# Sequence edits in a minibinder against a DUF2785 domain protein

Target, a DUF2785 domain-containing protein from Leuconostoc mesenteroides: MDNKNDKLSIFTRSFTALFLASLSYRHNNHSFLSQSQQRQIIEQSIDYIQNEHDFRGLTNDGWAHGIAHIADLLDEVVDFTTFTHNDSILVINAIKNILHNSFLFTADEPGRMVIPVLHLINKNIISDDELNNWITLLNDLKVYNFNAYSNVSLFMIKLQAHLLIAYPGFE

Starting minibinder: RRVVLRYFRILTLQMFEEFEEEYEEDGGDDSDPQFQKLRALRRTFASASSGRGSKEELEAILESD

Predicted structure:
């Protein structure tokens, strides 16, 4: 059964992300998920963020709720013991692809997507060299696109604000 | 982490400069609300990230939109 091709399934996926974020939070506070269950949640989270492209059935509010839910879910799964470095690379590349897409985000979606990236940085899962390379690619807008520029600029400004608060005095 | 923060600031400011040049060349409307918002955020960010910036300025950036 494939719910991804159905407008009703878009709302189902958003609710699923909310539910899984809540479940993952509880696991991180008191472990109960098996390694297999952890992997299944991680893989579903990554699949969701890699493949969510249908803007025609959603208002900006619908997108904001979906991004908020998946950002919360990703922020929790980063702490699963089975979460890998390869998973982290898949996550940041999926975020880059969303920001580069021509949809103009106006509901702080770039700011919500900073949170799981900040979590990955704080856990040292991604090396400084990998992070620099990823940031370089994120900012490499090969063709001018106002929407992509706006999305990436908001992400970069908010990421840096979080980092400067977290690491004061590094100037 | 210091090297990462400095590099990010340089890229962000370079991207703003490139965008403003391209926007002007394409005949962009300076009164566009999203463009004005980005210019205001750029100015605040440049001050807040300069090493003399305050936590209050950084928090204002996070609370925007």
């Amino acid at each position: 059964m494939d719910n991804k091709n159905d407008k009703l399934s878009i709302f189902t996926r958003s609710f699923t992300a909310l539910f899984l974020a809540s479940l993952s939070y509880r696991h991180n506070n008191h472990s109960f998920l098996s390694q297999s269950q952890q992997r299944q949640i991680i893989e579903q989270s990554i699949d969701y963020i890699q493949n969510e492209h249908d803007f025609r059935g959603l208002t900006n509010d619908g997108w904001a709720h979906g991004i908020a839910h998946i950002a919360d879910l990703l922020d929790e799964v980063v702490d699963f013991t089975t979460f890998t470095h390869n998973d982290s690379i898949l996550v940041i590349n999926a975020i880059k692809n969303i920001l580069h897409n021509s949809f103009l985000f106006t509901a702080d979606e770039p700011g919500r997507m900073v949170i799981p990236v900040l979590h990955l940085i704080n856990k040292n899962i991604i090396s400084d060299d990998e992070l620099n390379n990823w940031i370089t690619l994120l900012n490499d807008l090969k063709v001018y696109n106002f929407n992509a520029y706006s999305n990436v600029s908001l992400f970069m400004i908010k990421l840096q604000a979080h980092l400067l608060i977290a690491y004061p005095g590094f100037e | 982490r210091r090297v990462v923060l400095r590099y990010f600031r340089i890229l962000t400011l370079q991207m703003f400069e490139e965008f403003e040049e391209e926007y002007e060349e394409d005949g962009g409307d300076d009164s566009d609300p999203q463009f004005q918002k980005l210019r205001a955020l750029r100015r605040t960010f440049a001050s807040a990230s300069s090493g003399r910036g305050s936590k209050e300025e950084l928090e204002a950036i996070l609370e925007s939109d």

The site was a mostly helical surface, with hydrophobic residues such as I135, I157, L164 and I165 set among polar ones such as D128, S153 and Q160. Helix 1 of the 65-residue binder ran from D128 toward F146, helix 2 lay over S150 and I157, and helix 3 covered A161. Below, residues numbered above 100 belong to the target and all others to the binder.

All structures and binding outcomes were computed, and none was measured. Each variant was compared with its parent, the best design up to that point.

## R9->N, L11->M and D32->S

R9->N, L11->M and D32->S were predicted to leave the complex about as stable, and were not kept. In helix 1, M11 added T136 to the I135 contact made by leucine, while N9 lost a backbone hydrogen bond to Q160. Loop residue 32, already peripheral, lost its faint contact with F146. Gains and losses may have cancelled.

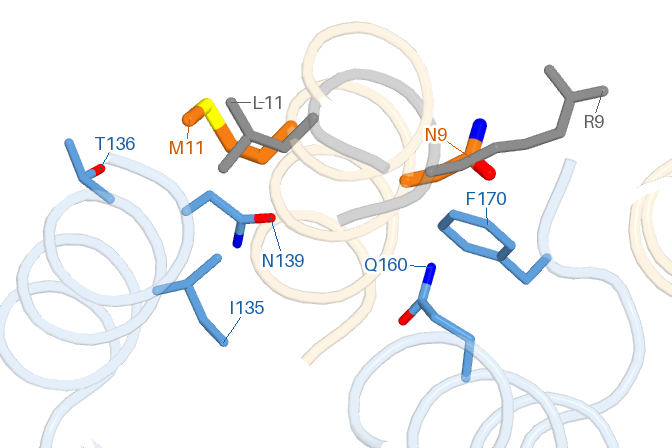
L11->M and R9->N near I135, T136 and Q160, with old side chains gray, new ones orange and target residues blue. Only one of the repeated predictions is pictured each time, with dashes for its possible hydrogen bonds; the text goes by what most predictions agree on, which may be fewer bonds.

## R2->M and L58->V

In the models, R2->M with L58->V appeared to compromise binding, and the parent stood. R2 in helix 1 had rested on F170, and L58 in helix 3 on A161, L164 and I165. The variant could not be placed reliably. Valine's shorter reach and lower helix propensity were possible causes, but R2->M could also have contributed.

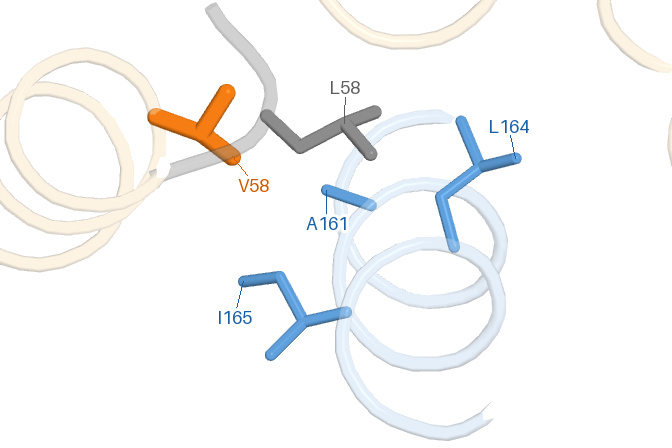
L58->V beside A161, L164 and I165.

## L58->R

L58->R alone seemed to leave predicted affinity far lower, and was discarded. No dependable binding geometry emerged. Arginine put a charge where leucine had met a nonpolar patch, so helix 3 probably needed a hydrophobic side chain here.

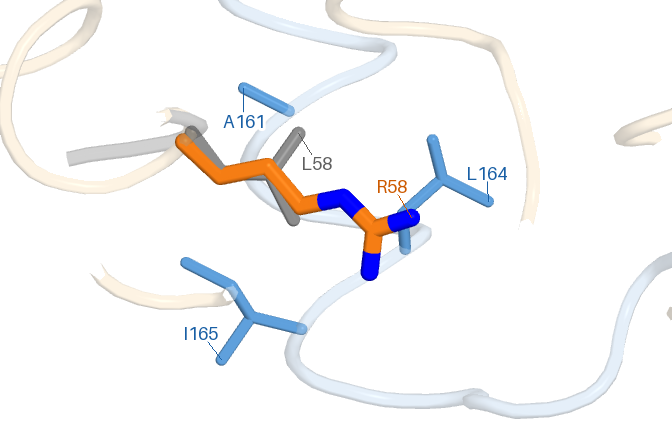
L58->R beside A161, L164 and I165.

## R1->K and L41->H

R1->K and L41->H stabilized the modelled complex, and both entered the parent. At the N terminus, K1 kept the D128 salt bridge and N124 hydrogen bond, and traded a hydrogen bond to the I121 backbone for packing on I121 and Y167. In helix 2, L41 had only grazed L154 and I157, whereas H41 packed against I157 and hydrogen-bonded to S153. A polar ring plausibly suited this mixed surface, although neither edit was tested alone.

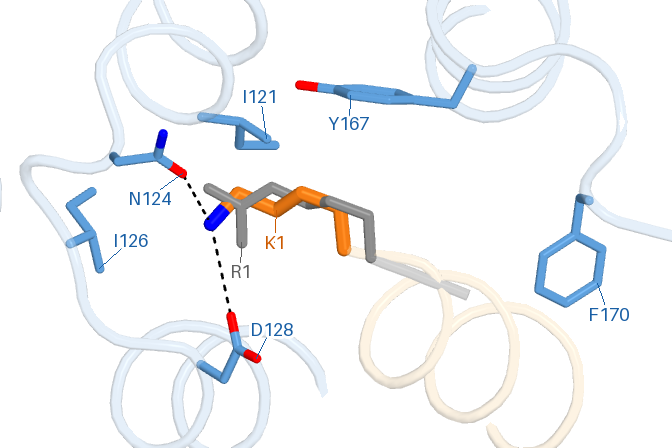
R1->K near I121, N124, D128 and Y167.

## R2->K and F45->L

R2->K with F45->L appeared to weaken predicted binding, and the pair was rejected. K2 touched F170 as arginine had. In helix 2, L45 retained I157 and Q160 and reached A161, but lost the M156 contact and the backbone hydrogen bond to Q160. The H41 bond to S153 also disappeared. Leucine may have filled the space less well than the aromatic ring.

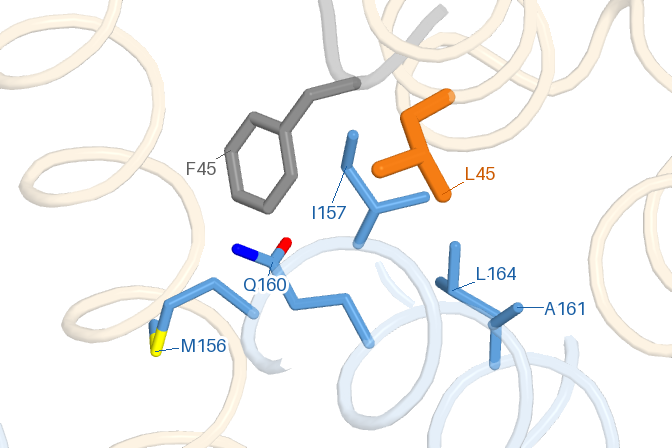
F45->L among M156, I157, Q160 and A161.

## M15->S

M15->S left computed affinity higher and was carried forward. Methionine in helix 1 had touched N139, Y149 and V152, and serine kept only N139. However, Y7 gained I135, L11 gained N139, and T12 formed a hydrogen bond to N139. The smaller side chain probably let its neighbors settle against the target.

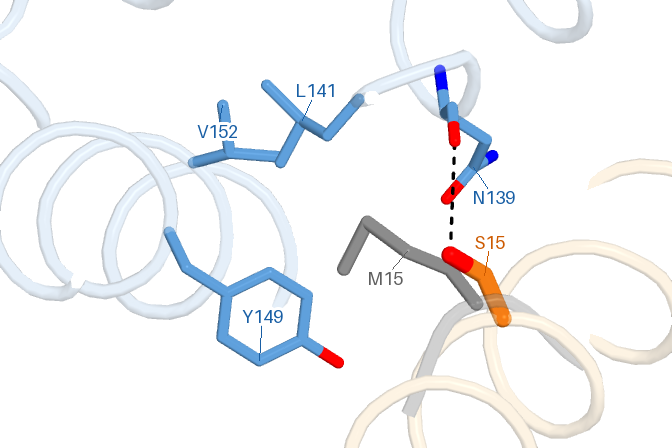
M15->S near N139, Y149 and V152.

## D26->N

D26->N left predicted stability essentially unchanged and was not adopted. This helix 1 aspartate had no persistent target contact, and asparagine merely brushed Y144. Charge seemed to matter little at this edge.

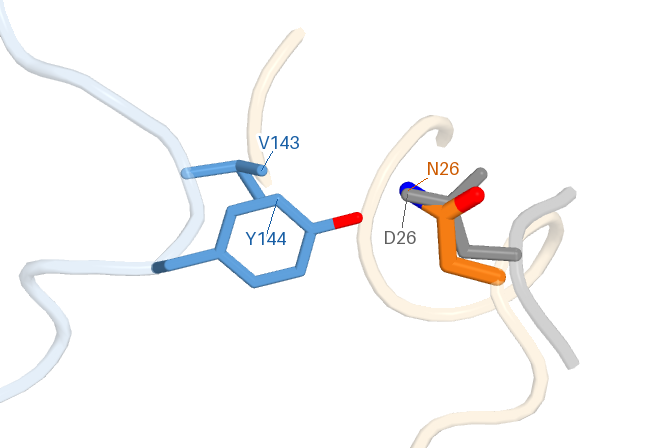
D26->N near V143 and Y144.

## T12->I

T12->I appeared to compromise modelled binding severely, and was dropped. T12 in helix 1 had hydrogen-bonded to N139 and packed against M156, and the variant had no credible placement. Isoleucine is also β-branched but is larger and lacks the hydroxyl, suggesting that small size, polarity or both mattered.

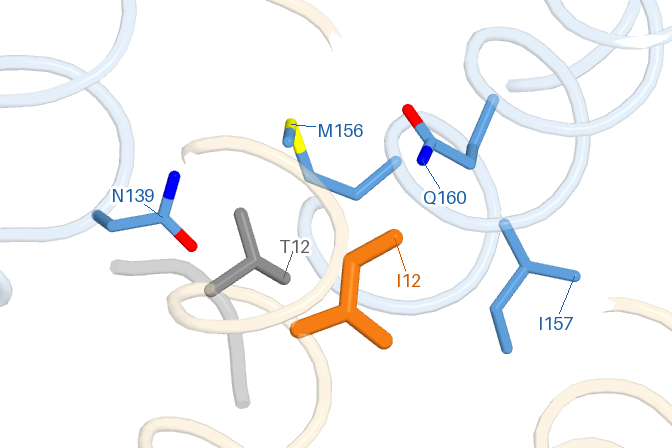
T12->I near N139, M156 and Q160.

## R2->K, Y7->F and L11->T

R2->K, Y7->F and L11->T, all in helix 1, raised predicted affinity and were retained. K2 stayed on F170. F7 kept N132 and I135 but gave up the hydrogen bond to T136. T11 only skimmed N139, where leucine had packed on I135, T136 and N139. These contacts did not explain the gain. The tolerance of K2 here hinted that F45->L had caused the earlier decline.

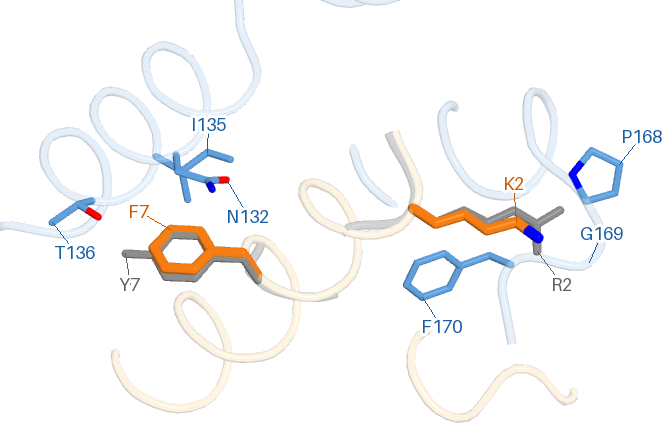
Y7->F and R2->K near N132, I135, T136 and F170.

## F19->Q and L58->V

F19->Q and L58->V were predicted to destabilize the complex greatly, and neither was kept. F19 in helix 1 had nestled among V143, F146 and Y149, while L58 held the patch around L164. The variant's position was uncertain. Replacing the ring with an amide and shortening the leucine could each have cost hydrophobic packing.

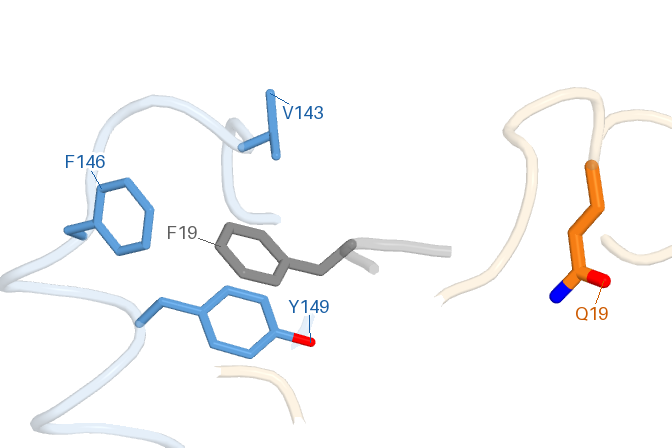
F19->Q near V143, F146 and Y149, with the variant laid onto the parent's pose.

## F19->M and F45->S

F19->M with F45->S appeared to impair computed binding sharply, so the parent remained. Again, no trustworthy arrangement was found. Methionine lacked the flat ring that had met F146 and Y149, and serine was presumably too small to cover M156 and I157. Their separate effects were unresolved.

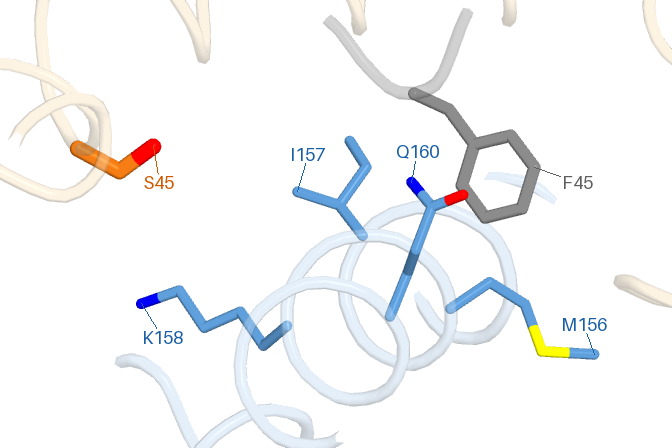
F45->S near M156, I157 and Q160, with the variant laid onto the parent's pose.

## H41->L and S64->A

H41->L with S64->A left expected affinity lower, and was set aside. L41 packed on S153, L154 and I157 as histidine had, but could not hydrogen-bond to S153. In the C-terminal loop, A64 preserved the backbone bond to K158. The lost histidine bond was therefore the likelier cause.

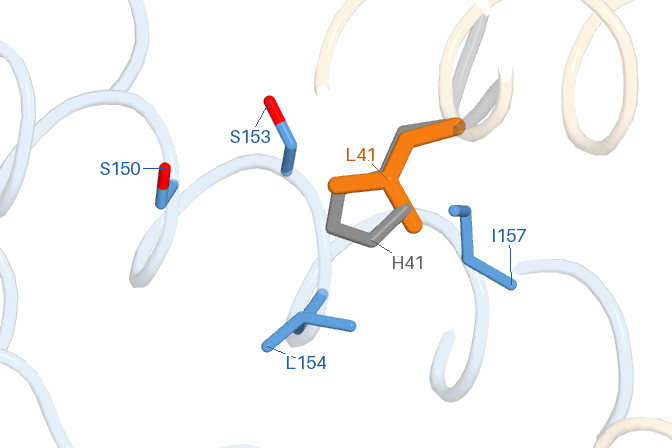
H41->L beside S153, L154 and I157.

## Q34->R, S49->G and E59->L

Q34->R, S49->G and E59->L stabilized the predicted complex and passed into the parent. In helix 2, R34 kept glutamine's contact with F146, position 49 remained marginal, and K37 gained a hydrogen bond to S150. In helix 3, L59 packed against I165, which glutamate had scarcely reached. Added nonpolar contact may have helped, but no edit was isolated.

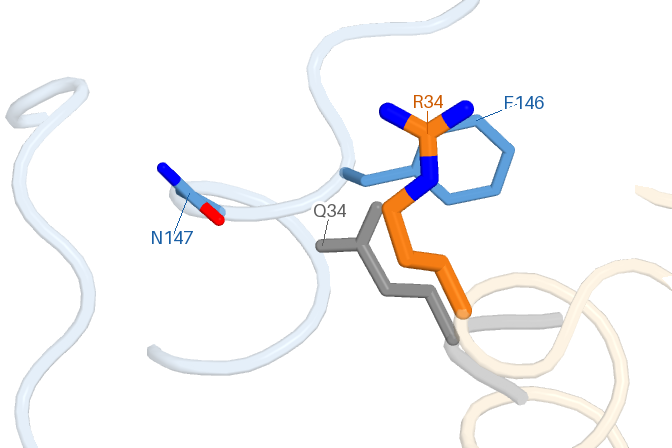
Q34->R beside F146 and N147.

## F8->L and L62->I

F8->L with L62->I appeared to boost modelled binding, and both were accepted. L8 in helix 1 kept I135, M156, L159 and Q160 but lost L163. I62 in helix 3 stopped packing on K158, yet kept its backbone bond there and its contacts with A161 and H162. Elsewhere, K1 gained L131, L5 gained L164 and T11 hydrogen-bonded to N139, although T11 lost I135 and S15 lost a bond to the N139 backbone. Any benefit may have come from helix 1 reseating.

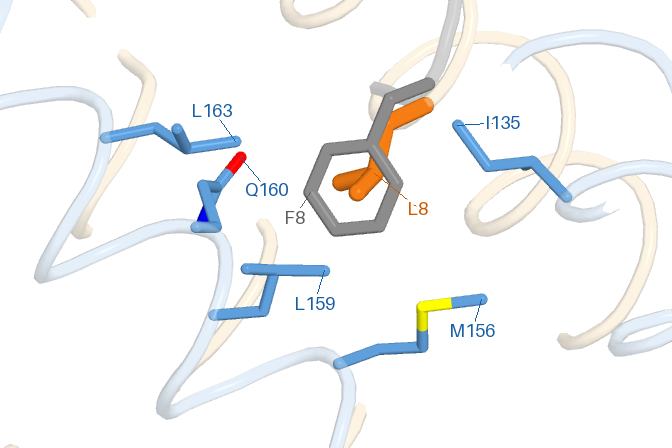
F8->L among I135, M156, L159, Q160 and L163.

## T12->I, F19->Q and F45->L

T12->I, F19->Q and F45->L left predicted affinity much lower and were rejected. I12 packed on M156, I157 and Q160 but lost the N139 hydrogen bond. Q19 bonded to Y144 and kept Y149 while losing V143 and F146, and L45 again lost M156. The new contacts apparently could not replace the hydroxyl and aromatic rings.

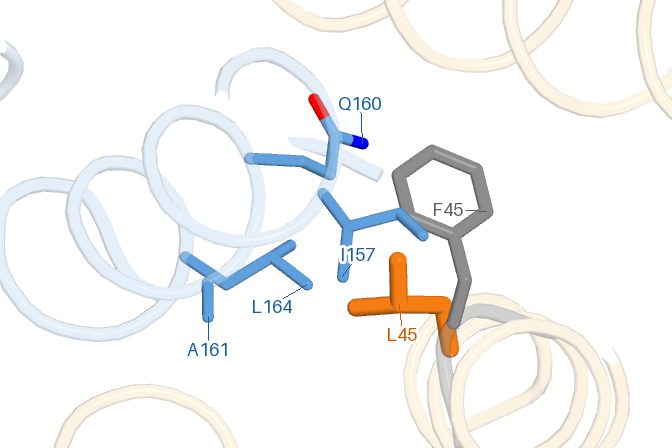
F45->L near I157, Q160 and A161, with the parent laid onto the variant's pose.

## V4->L, L5->S and D26->N

V4->L, L5->S and D26->N strongly destabilized the computed complex and were not retained. In helix 1, V4 had packed on D128 and L131, but L4 only grazed I121 and L131. S5 kept F170 while losing L163 and L164, and N26 settled against Y144. The binder shifted, and R9 lost its hydrogen bond to Q160. Since D26->N alone had been neutral, disrupted packing at positions 4 and 5 was the likelier cause.

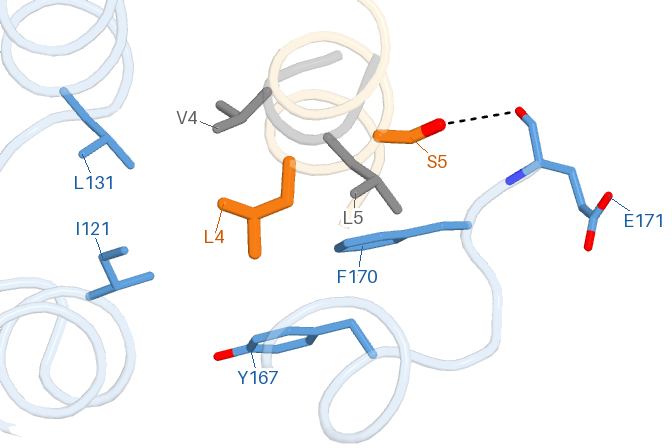
L5->S and V4->L near I121, L131 and F170, with the parent laid onto the variant's pose.

## Final design and preferences of the target

The best design was the variant that introduced F8->L and L62->I: KKVVLRFLRITTLQSFEEFEEEYEEDGGDDSDPRFQKLRAHRRTFASAGSGRGSKEELLAIIESD

It also carried R1->K, R2->K, Y7->F, L11->T, M15->S, Q34->R, L41->H, S49->G and E59->L. Its interface was modelled with confidence, and its predicted binding was far better than that of the starting design.

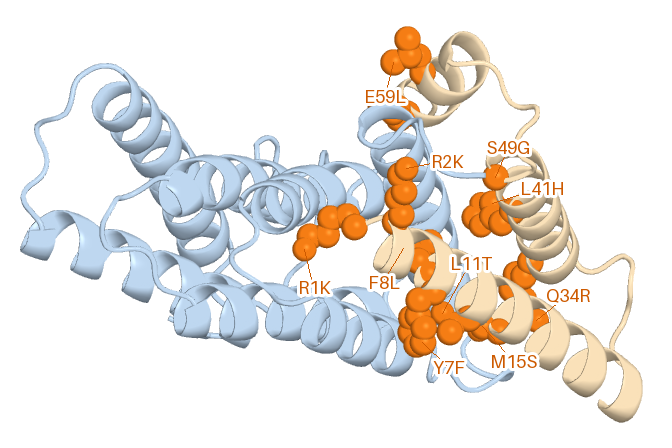
The final complex, with the target pale blue, the binder pale orange and side chains that differ from the start as orange spheres.

The predictions favored hydrophobic anchors on all three helices: V4 at L131, L5 at L163 and L164, L8 between I135 and L159, aromatic F19 at F146 and Y149, aromatic F45 at M156 and I157, and L58 at A161, L164 and I165. Between these they favored small polar residues, T12 and S15, near N139, a histidine at 41 able to bond to S153, and a positive residue at 1 facing D128. Position 26 tolerated loss of its charge.

The clearest things to avoid were arginine at 58, isoleucine at 12 and a return to methionine at 15. Variants that removed the ring at 19 or 45, shortened L58 or disturbed V4 and L5 also fared worse in the predictions, although those edits were tested only in combination.